# Nanobody interface with a GIY-YIG domain-containing protein

The target is a GIY-YIG domain-containing protein from Alphaproteobacteria.

Target sequence: MADKPTSAGHVSPPRGLKPHHPTPNYVYLIATCDAGQTRSYVGWTTDLEKRLAAHNAGTGAKSTRGRQWRLIHSEVFKTRGEAMAREYALKKDRSARRALMHAAGLDGGSV

Starting nanobody, numbered sequentially along the chain: QVQLVESGGGLVQAGGSLRLSCAASGFTFSTGIFHWYRQAPGKEREWVAAINAGDGTTHYADSVKGRFTISRDNAKNTVYLQMNSLKPEDTAVYYCNVIRPGYSVENAYYWGQGTQVTVSS

Here is the predicted structure of the unmutated complex.
Amino acid sequence: MADKPTSAGHVSPPRGLKPHHPTPNYVYLIATCDAGQTRSYVGWTTDLEKRLAAHNAGTGAKSTRGRQWRLIHSEVFKTRGEAMAREYALKKDRSARRALMHAAGLDGGSV
Amino acid sequence: QVQLVESGGGLVQAGGSLRLSCAASGFTFSTGIFHWYRQAPGKEREWVAAINAGDGTTHYADSVKGRFTISRDNAKNTVYLQMNSLKPEDTAVYYCNVIRPGYSVENAYYWGQGTQVTVSS
């Protein structure tokens, strides 16, 4: 079977179990800027394309519903533990998030 | 328009080497996180390696660690995969992929068309 994926949504992570296909672990920062309001969200995932699409579809997280998000920043890690530790650190580091949003052309405001 | 063009695939004997290239255009290369993926007949697509084009940080799947090296040349807007000590199990179509910050989430990803690597015993 040689299906070439044309979009990220075509392949789902395996459910439940077992070491068979390592996947990267991502930490990501998304943001939206509607009517002068800037909002941001930090998360981690093993399937970044599917996770980002879920945020825009309103099924990603309660705080991200009803908005259209831009990818501001992402990082890749070999292990889940590394990604979860980085997610926690980035959630706590307002100054780093402001710098990343500013570099992406957002004004930054309160995060 | 974003383009990723893979090249360098071919037929090689087990134990041999190939270098794949992924030439990128249509965006600021140094902002991308590039990946190589591969898909063998009858198998799920699997991640192989990643590189941050900005700082050069690399990551590898365990199955290729020590044999494959991902690198980039920012002057040529190109990512490479040097594949050494090739095994028949490495036979697959190899795809380049990039994640680009600064775009809507629907447009943050782009995939190349793939290049075939065949390793004969």
């Amino acid at each position: 079977m040689a299906d070439k994926p044309t979009s990220a949504g075509h392949v789902s992570p395996p459910r439940g179990l077992k070491p068979h296909h390592p996947t990267p672990n991502y930490v990501y920062l998304i943001a939206t800027c509607d009517a002068g309001q800037t909002r941001s969200y930090v998360g981690w995932t093993t399937d970044l394309e599917k996770r980002l699409a879920a945020h825009n579809a309103g099924t990603g997280a309660k705080s991200t519903r009803g908005r259209q998000w831009r990818l501001i920043h992402s990082e890749v890690f070999k292990t889940r533990g590394e990604a979860m530790a980085r997610e926690y650190a980035l959630k706590k580091d307002r100054s780093a998030r402001r710098a990343l949003m500013h570099a992406a052309g957002l004004d930054g405001g309160s995060v | 328009q974003v383009q990723l063009v893979e090249s360098g695939g071919g037929l090689v004997q087990a134990g041999g080497s190939l270098r794949l290239s992924c030439a990128a255009s249509g965006f600021t290369f140094s902002t991308g996180i590039f990946h190589w993926y591969r898909q063998a007949p009858g198998k799920e697509r699997e991640w192989v390696a990643a590189i941050n084009a900005g700082d050069g940080t690399t990551h590898y799947a365990d199955s290729v660690k020590g044999r494959f090296t991902i690198s980039r040349d920012n002057a040529k807007n190109t990512v490479y995969l040097q594949m050494n000590s090739l095994k028949p199990e490495d036979t697959a179509v190899y795809y380049c992929n990039v994640i680009r910050p600064g775009y809507s989430v629907e447009n943050a990803y782009y995939w190349g068309q793939g290049t075939q690597v065949t390793v004969s015993s």

All structures and binding outcomes here come from prediction, not measurement.

## CDR3 at target Leu71

The first candidate, G102T, is a poorer predicted binder than the start. Gly102 in CDR3 makes a backbone-to-backbone hydrogen bond with target Leu71, and with threonine there is no reliable pose. A branched residue may not suit the loop in this form.

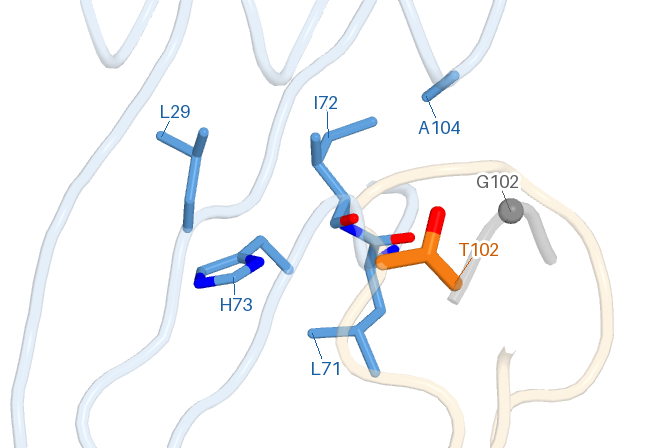
G102T overlaid on the earlier pose near target Leu71, Ile72 and His73, with the old side chain gray, the new one orange and target residues blue. Dashes in these pictures mark polar contacts in a single prediction; the text follows the consensus of the predictions, so the two can differ.

A108I is favored by the calculation and becomes the running best. Ala108 in CDR3 touches target Leu71, while the longer isoleucine also reaches target Leu52, a hydrophobic gain that may explain the result. The pose shifts, bringing binder Ala50 against target Val76 and binder Tyr103 against target Arg70, although binder Tyr103 and Val105 lose backbone hydrogen bonds.

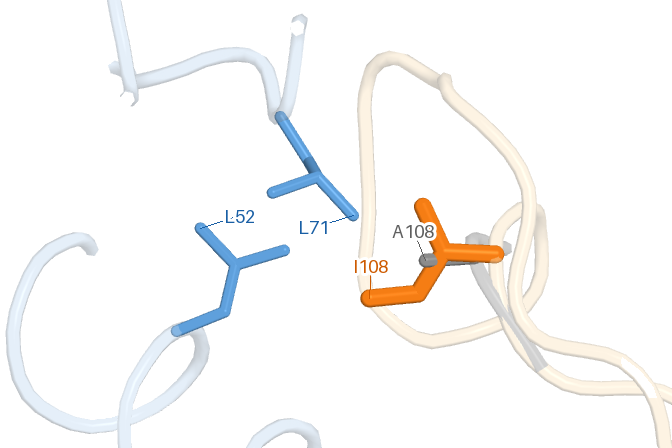
A108I beside target Leu52 and Leu71, with the old binder overlaid on the new pose.

## The CDR loops along the target's strands

H35M/I99L is predicted to bind far more weakly than the running best. His35 in CDR1 hydrogen-bonds to and rests against target Tyr26, and Ile99 in CDR3 meets that ring and target Leu48. The candidate cannot be placed with confidence. Losing histidine's hydrogen bond is a plausible cause, but neither change is isolated.

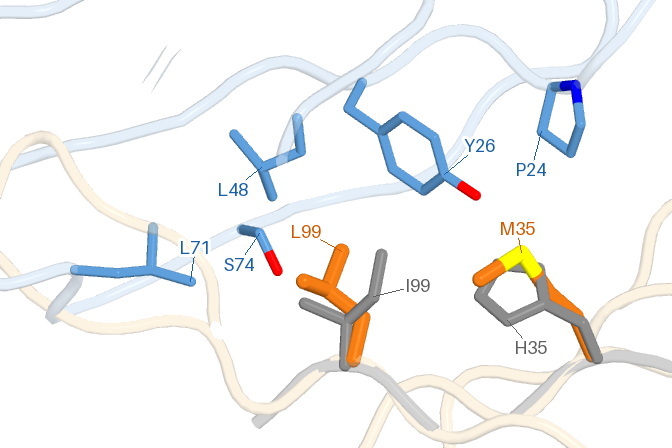
H35M/I99L overlaid on the earlier pose near target Tyr26 and Leu48.

G102T, now on the Ile108 background, is strongly disfavored. Gly102 still pairs with the backbone of target Leu71 in the running best, and threonine again leaves no dependable complex.

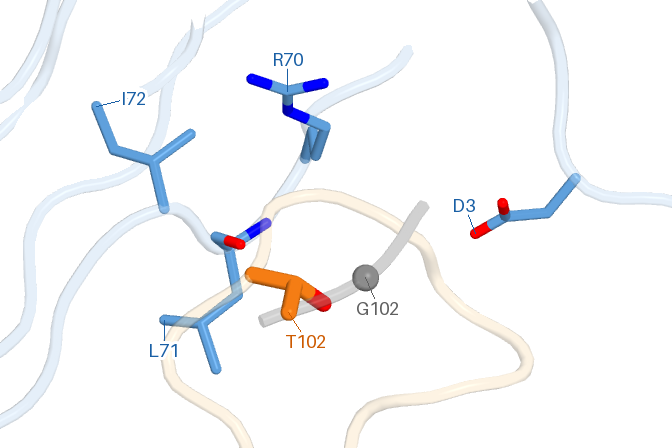
G102T overlaid on the earlier pose near target Arg70, Leu71 and Ile72.

A50V/P101T is expected to hurt badly. Ala50 in CDR2 lies against target Val76, and Pro101 in CDR3 against target Ile72. Valine could crowd the first contact and threonine could loosen a loop that proline stiffens, but no trustworthy pose is available to check either idea.

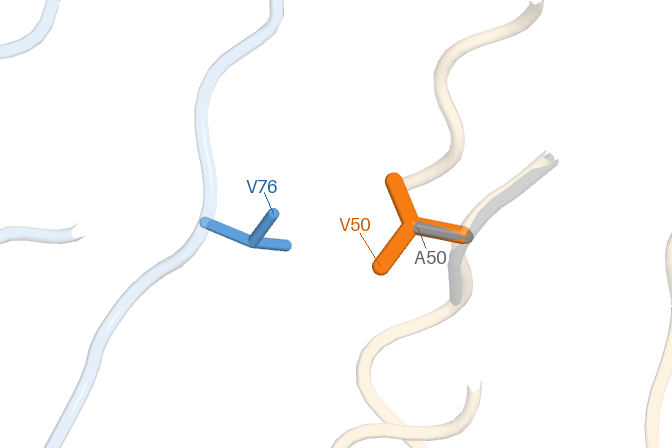
A50V overlaid on the earlier pose beside target Val76.

H35D/N107D is a much poorer predicted binder. His35 engages target Tyr26, whereas Asn107 in CDR3 has no consistent partner. The new binding mode is uncertain. Putting a short, charged side chain against the tyrosine seems the likelier problem, though both changes add negative charge.

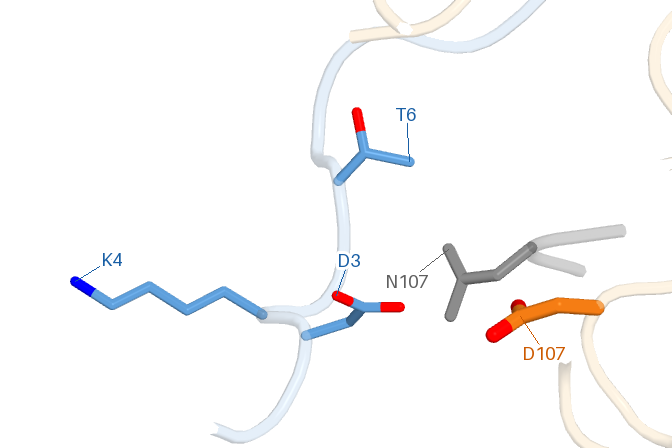
N107D overlaid on the earlier pose near target Asp3, Lys4 and Thr6.

The calculation strongly disfavors I33H/V105E. Ile33 in CDR1 covers target Ser74, Glu75 and Val76, while Val105 in CDR3 touches target Glu49 and Leu52. No convincing pose emerges. Both changes replace hydrophobic side chains with polar ones, and the new glutamate may also repel target Glu49.

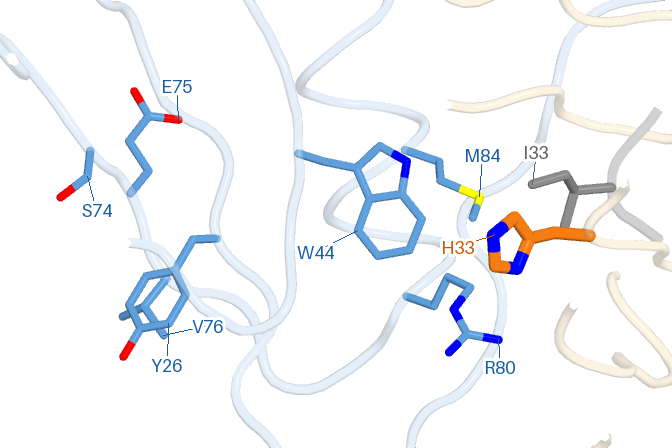
I33H near target Tyr26, Ser74, Glu75 and Val76.

## Around target Arg70 and the Leu48–Leu52 helix

Y103R/Y109F is predicted to bind far more tightly and becomes the running best. In CDR3, Tyr109 touches target Leu48 and Glu49 and hydrogen-bonds to their backbone. Phe109 gives up that bonding but extends its packing to target Leu52, which binder Ile108 releases as the pose shifts. Binder Arg103 stays against target Arg70, trading tyrosine's hydrogen bond for a close approach of like charges. The hydrophobic fit of Phe109 is the easier explanation, but the two effects cannot be separated.

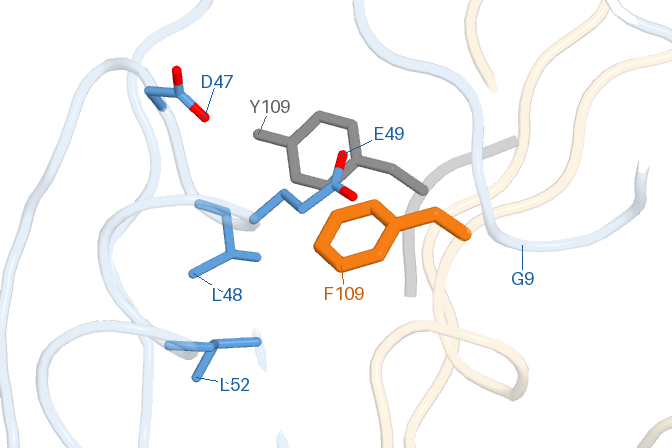
Y109F beside target Leu48, Glu49 and Leu52.

P101A/G102T is expected to hurt considerably. Ala101 keeps proline's contact with target Ile72, but the backbone at binder position 102 now bonds to target Arg70 instead of Leu71. The binder moves: its Ile108 regains target Leu52, its Val105 leaves target Glu49, and its Asn52 and Tyr60 lose hydrogen bonds to target Val76 and Lys78, respectively. The cost may therefore extend well beyond CDR3.

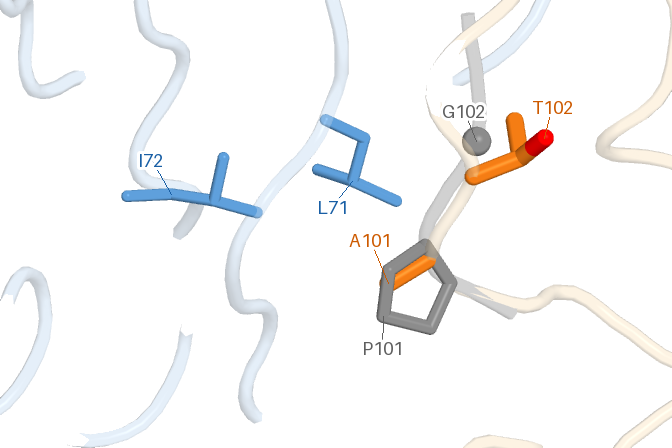
P101A/G102T beside target Leu71 and Ile72.

With I99L/R103M, predicted binding is much weaker. Leu99 retains target Tyr26 and Leu48 and adds Leu71, while Met103 removes the like-charge pairing but only grazes target Arg70. The pose shifts, with the same gain and losses elsewhere as in the previous candidate. Those lost hydrogen bonds may outweigh the locally attractive chemistry.

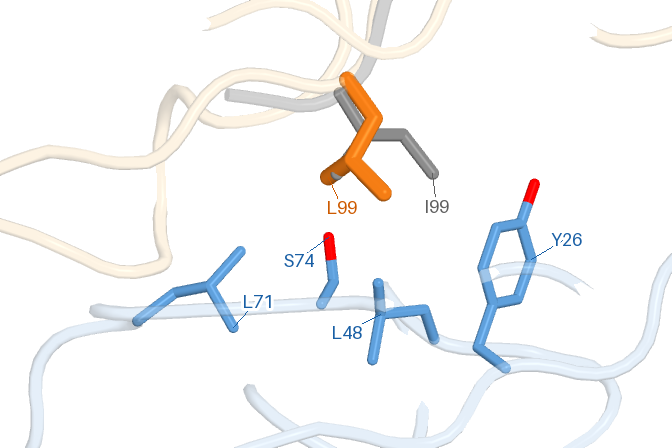
I99L among target Tyr26, Leu48, Leu71 and Ser74.

N52Y/R103S is heavily disfavored. Asn52 in CDR2 hydrogen-bonds to the backbone of target Val76, and binder Arg103 lies along target Arg70. The candidate has no reliable placement. Tyrosine may be too bulky to reproduce the bond, and serine too short to maintain the packing.

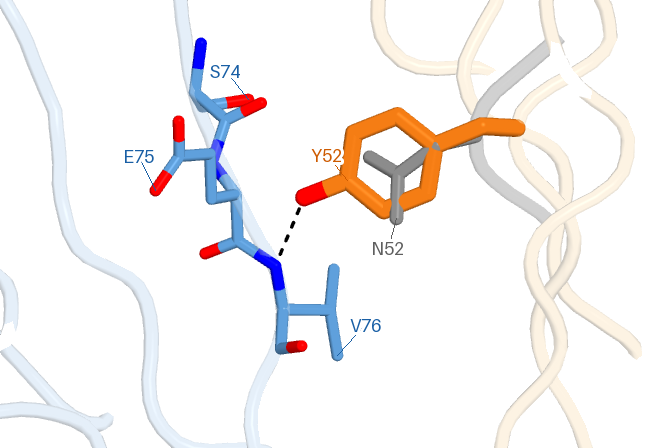
N52Y near target Ser74, Glu75 and Val76.

G32A/G102T/I108A is a better predicted binder, and all three changes carry forward. Like the glycine it replaces, Ala32 in CDR1 makes no lasting contact. Thr102 now preserves the backbone bond to target Leu71, which the restored Ala108 only brushes. Binder Asn52 gains packing with target Val76, and binder Val105 exchanges target Glu49 for Leu52. The contacts do not explain why threonine is tolerated here. Ala108 alone cannot be the reason, since the first candidate also has it.

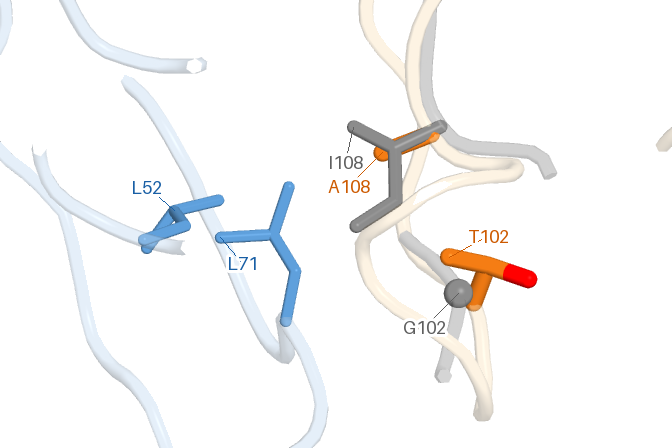
G102T/I108A beside target Leu52 and Leu71.

T102S/V105P is expected to help and becomes the running best. Ser102 keeps the bond to target Leu71 and adds one from its backbone to target Arg70. Where Val105 packs against target Leu52 and Arg70, Pro105 only skims them and target Cys33, Asn56 and Trp69. Binder Ala108 settles against target Leu71. The pair may improve the loop's shape, with serine removing a branch and proline restricting the backbone.

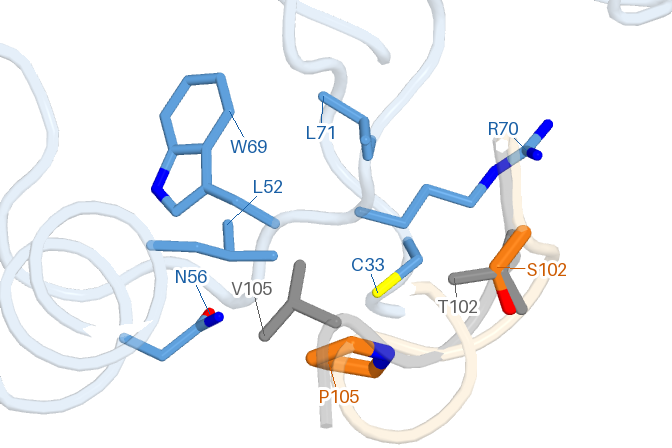
T102S/V105P near target Cys33, Leu52, Asn56, Trp69, Arg70 and Leu71.

## The target's Ser74–Val76 strand

I33F is predicted to bind much more weakly. Binder Ile33 sits against target Ser74 and Val76, and phenylalanine yields no credible pose. Since both residues are hydrophobic, the ring's size or shape is the probable difficulty.

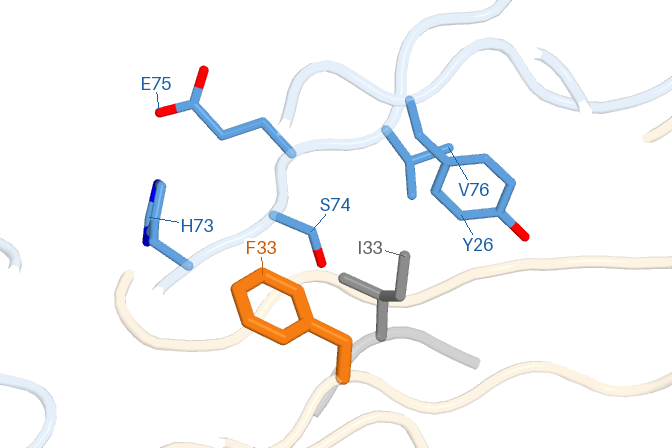
I33F near target Tyr26, Ser74, Glu75 and Val76.

The calculation sharply disfavors N52M/P101S. Binder Asn52 both bonds to and touches target Val76, and binder Pro101 rests on target Ile72. The candidate's position is unresolved. Methionine lacks the hydrogen-bonding amide and serine lacks the rigid ring, so either could be responsible.

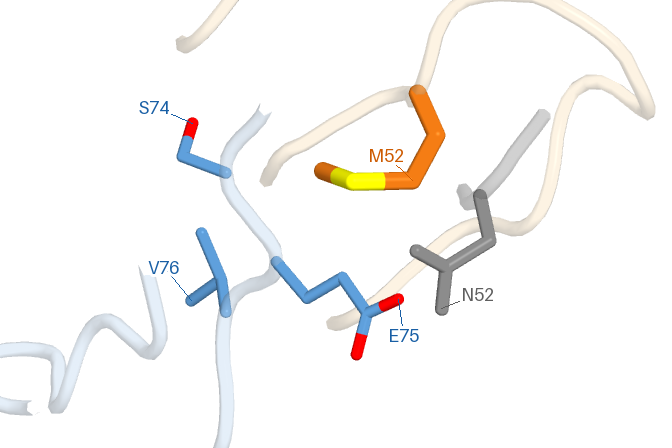
N52M near target Ser74, Glu75 and Val76.

I33L/H35M/F109K is a far poorer predicted binder. Leu33 adds target Tyr26 and Glu75 to isoleucine's contacts. Met35 touches target Tyr26 and Val76 but loses histidine's hydrogen bond, and Lys109 keeps target Glu49 while giving up Leu48 and Leu52. The shifted pose picks up target Ala103 and Ala104, but separates binder His59 from target Val76 and binder Glu46 from target His21. The added packing apparently does not make up for these losses.

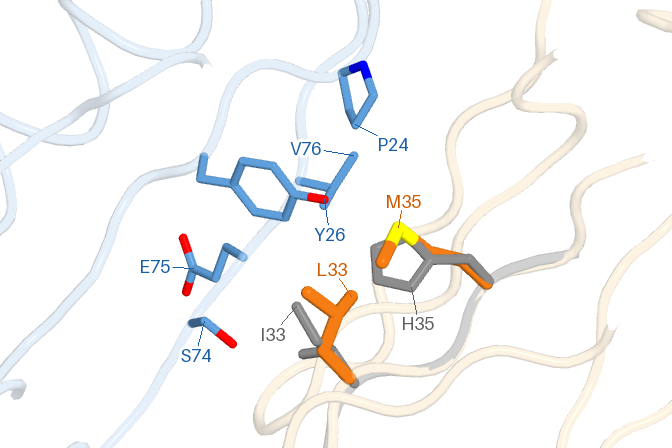
I33L/H35M near target Tyr26, Ser74, Glu75 and Val76, with the old binder overlaid on the new pose.

## The whole interface

The best design overall is G32A/G102S/Y103R/V105P/Y109F, with position 108 back to alanine. It has a confidently modelled interface and is predicted to bind far more tightly than the start.

Final sequence: QVQLVESGGGLVQAGGSLRLSCAASGFTFSTAIFHWYRQAPGKEREWVAAINAGDGTTHYADSVKGRFTISRDNAKNTVYLQMNSLKPEDTAVYYCNVIRPSRSPENAFYWGQGTQVTVSS

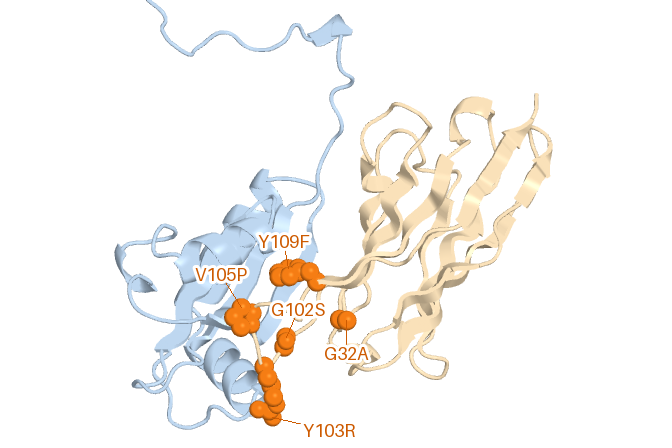
The final complex, with the target pale blue, the binder pale orange and side chains that differ from the start as orange spheres.

Along target Tyr26 and Ser74–Val76, the predictions favor compact packing from binder Ile33, Ala50 and Ile99, with hydrogen-bonding side chains at His35, Asn52 and His59. The binder framework extends this surface: its Trp47 touches target Pro24 and Lys78, and its Asp62 forms a salt bridge with that lysine. Binder positions 47, 59 and 62 are never varied.

In CDR3, they favor Pro101 against target Ile72, a backbone bond from position 102 to target Leu71, and a hydrophobic ring at 109 against target Leu48 and Leu52. Binder Ser102 and Pro105 are favored as a pair, as are Arg103 and Phe109, despite the nearby positive charge of target Arg70.

The predictions argue against a bulky ring at binder position 33, and threonine at 102 depends on its background. Every candidate replacing binder His35, Asn52, Ile99, Pro101 or Arg103 is disfavored, though always with other changes present. Extra packing is not expected to help when the shifted pose costs hydrogen bonds to target Tyr26 or Val76.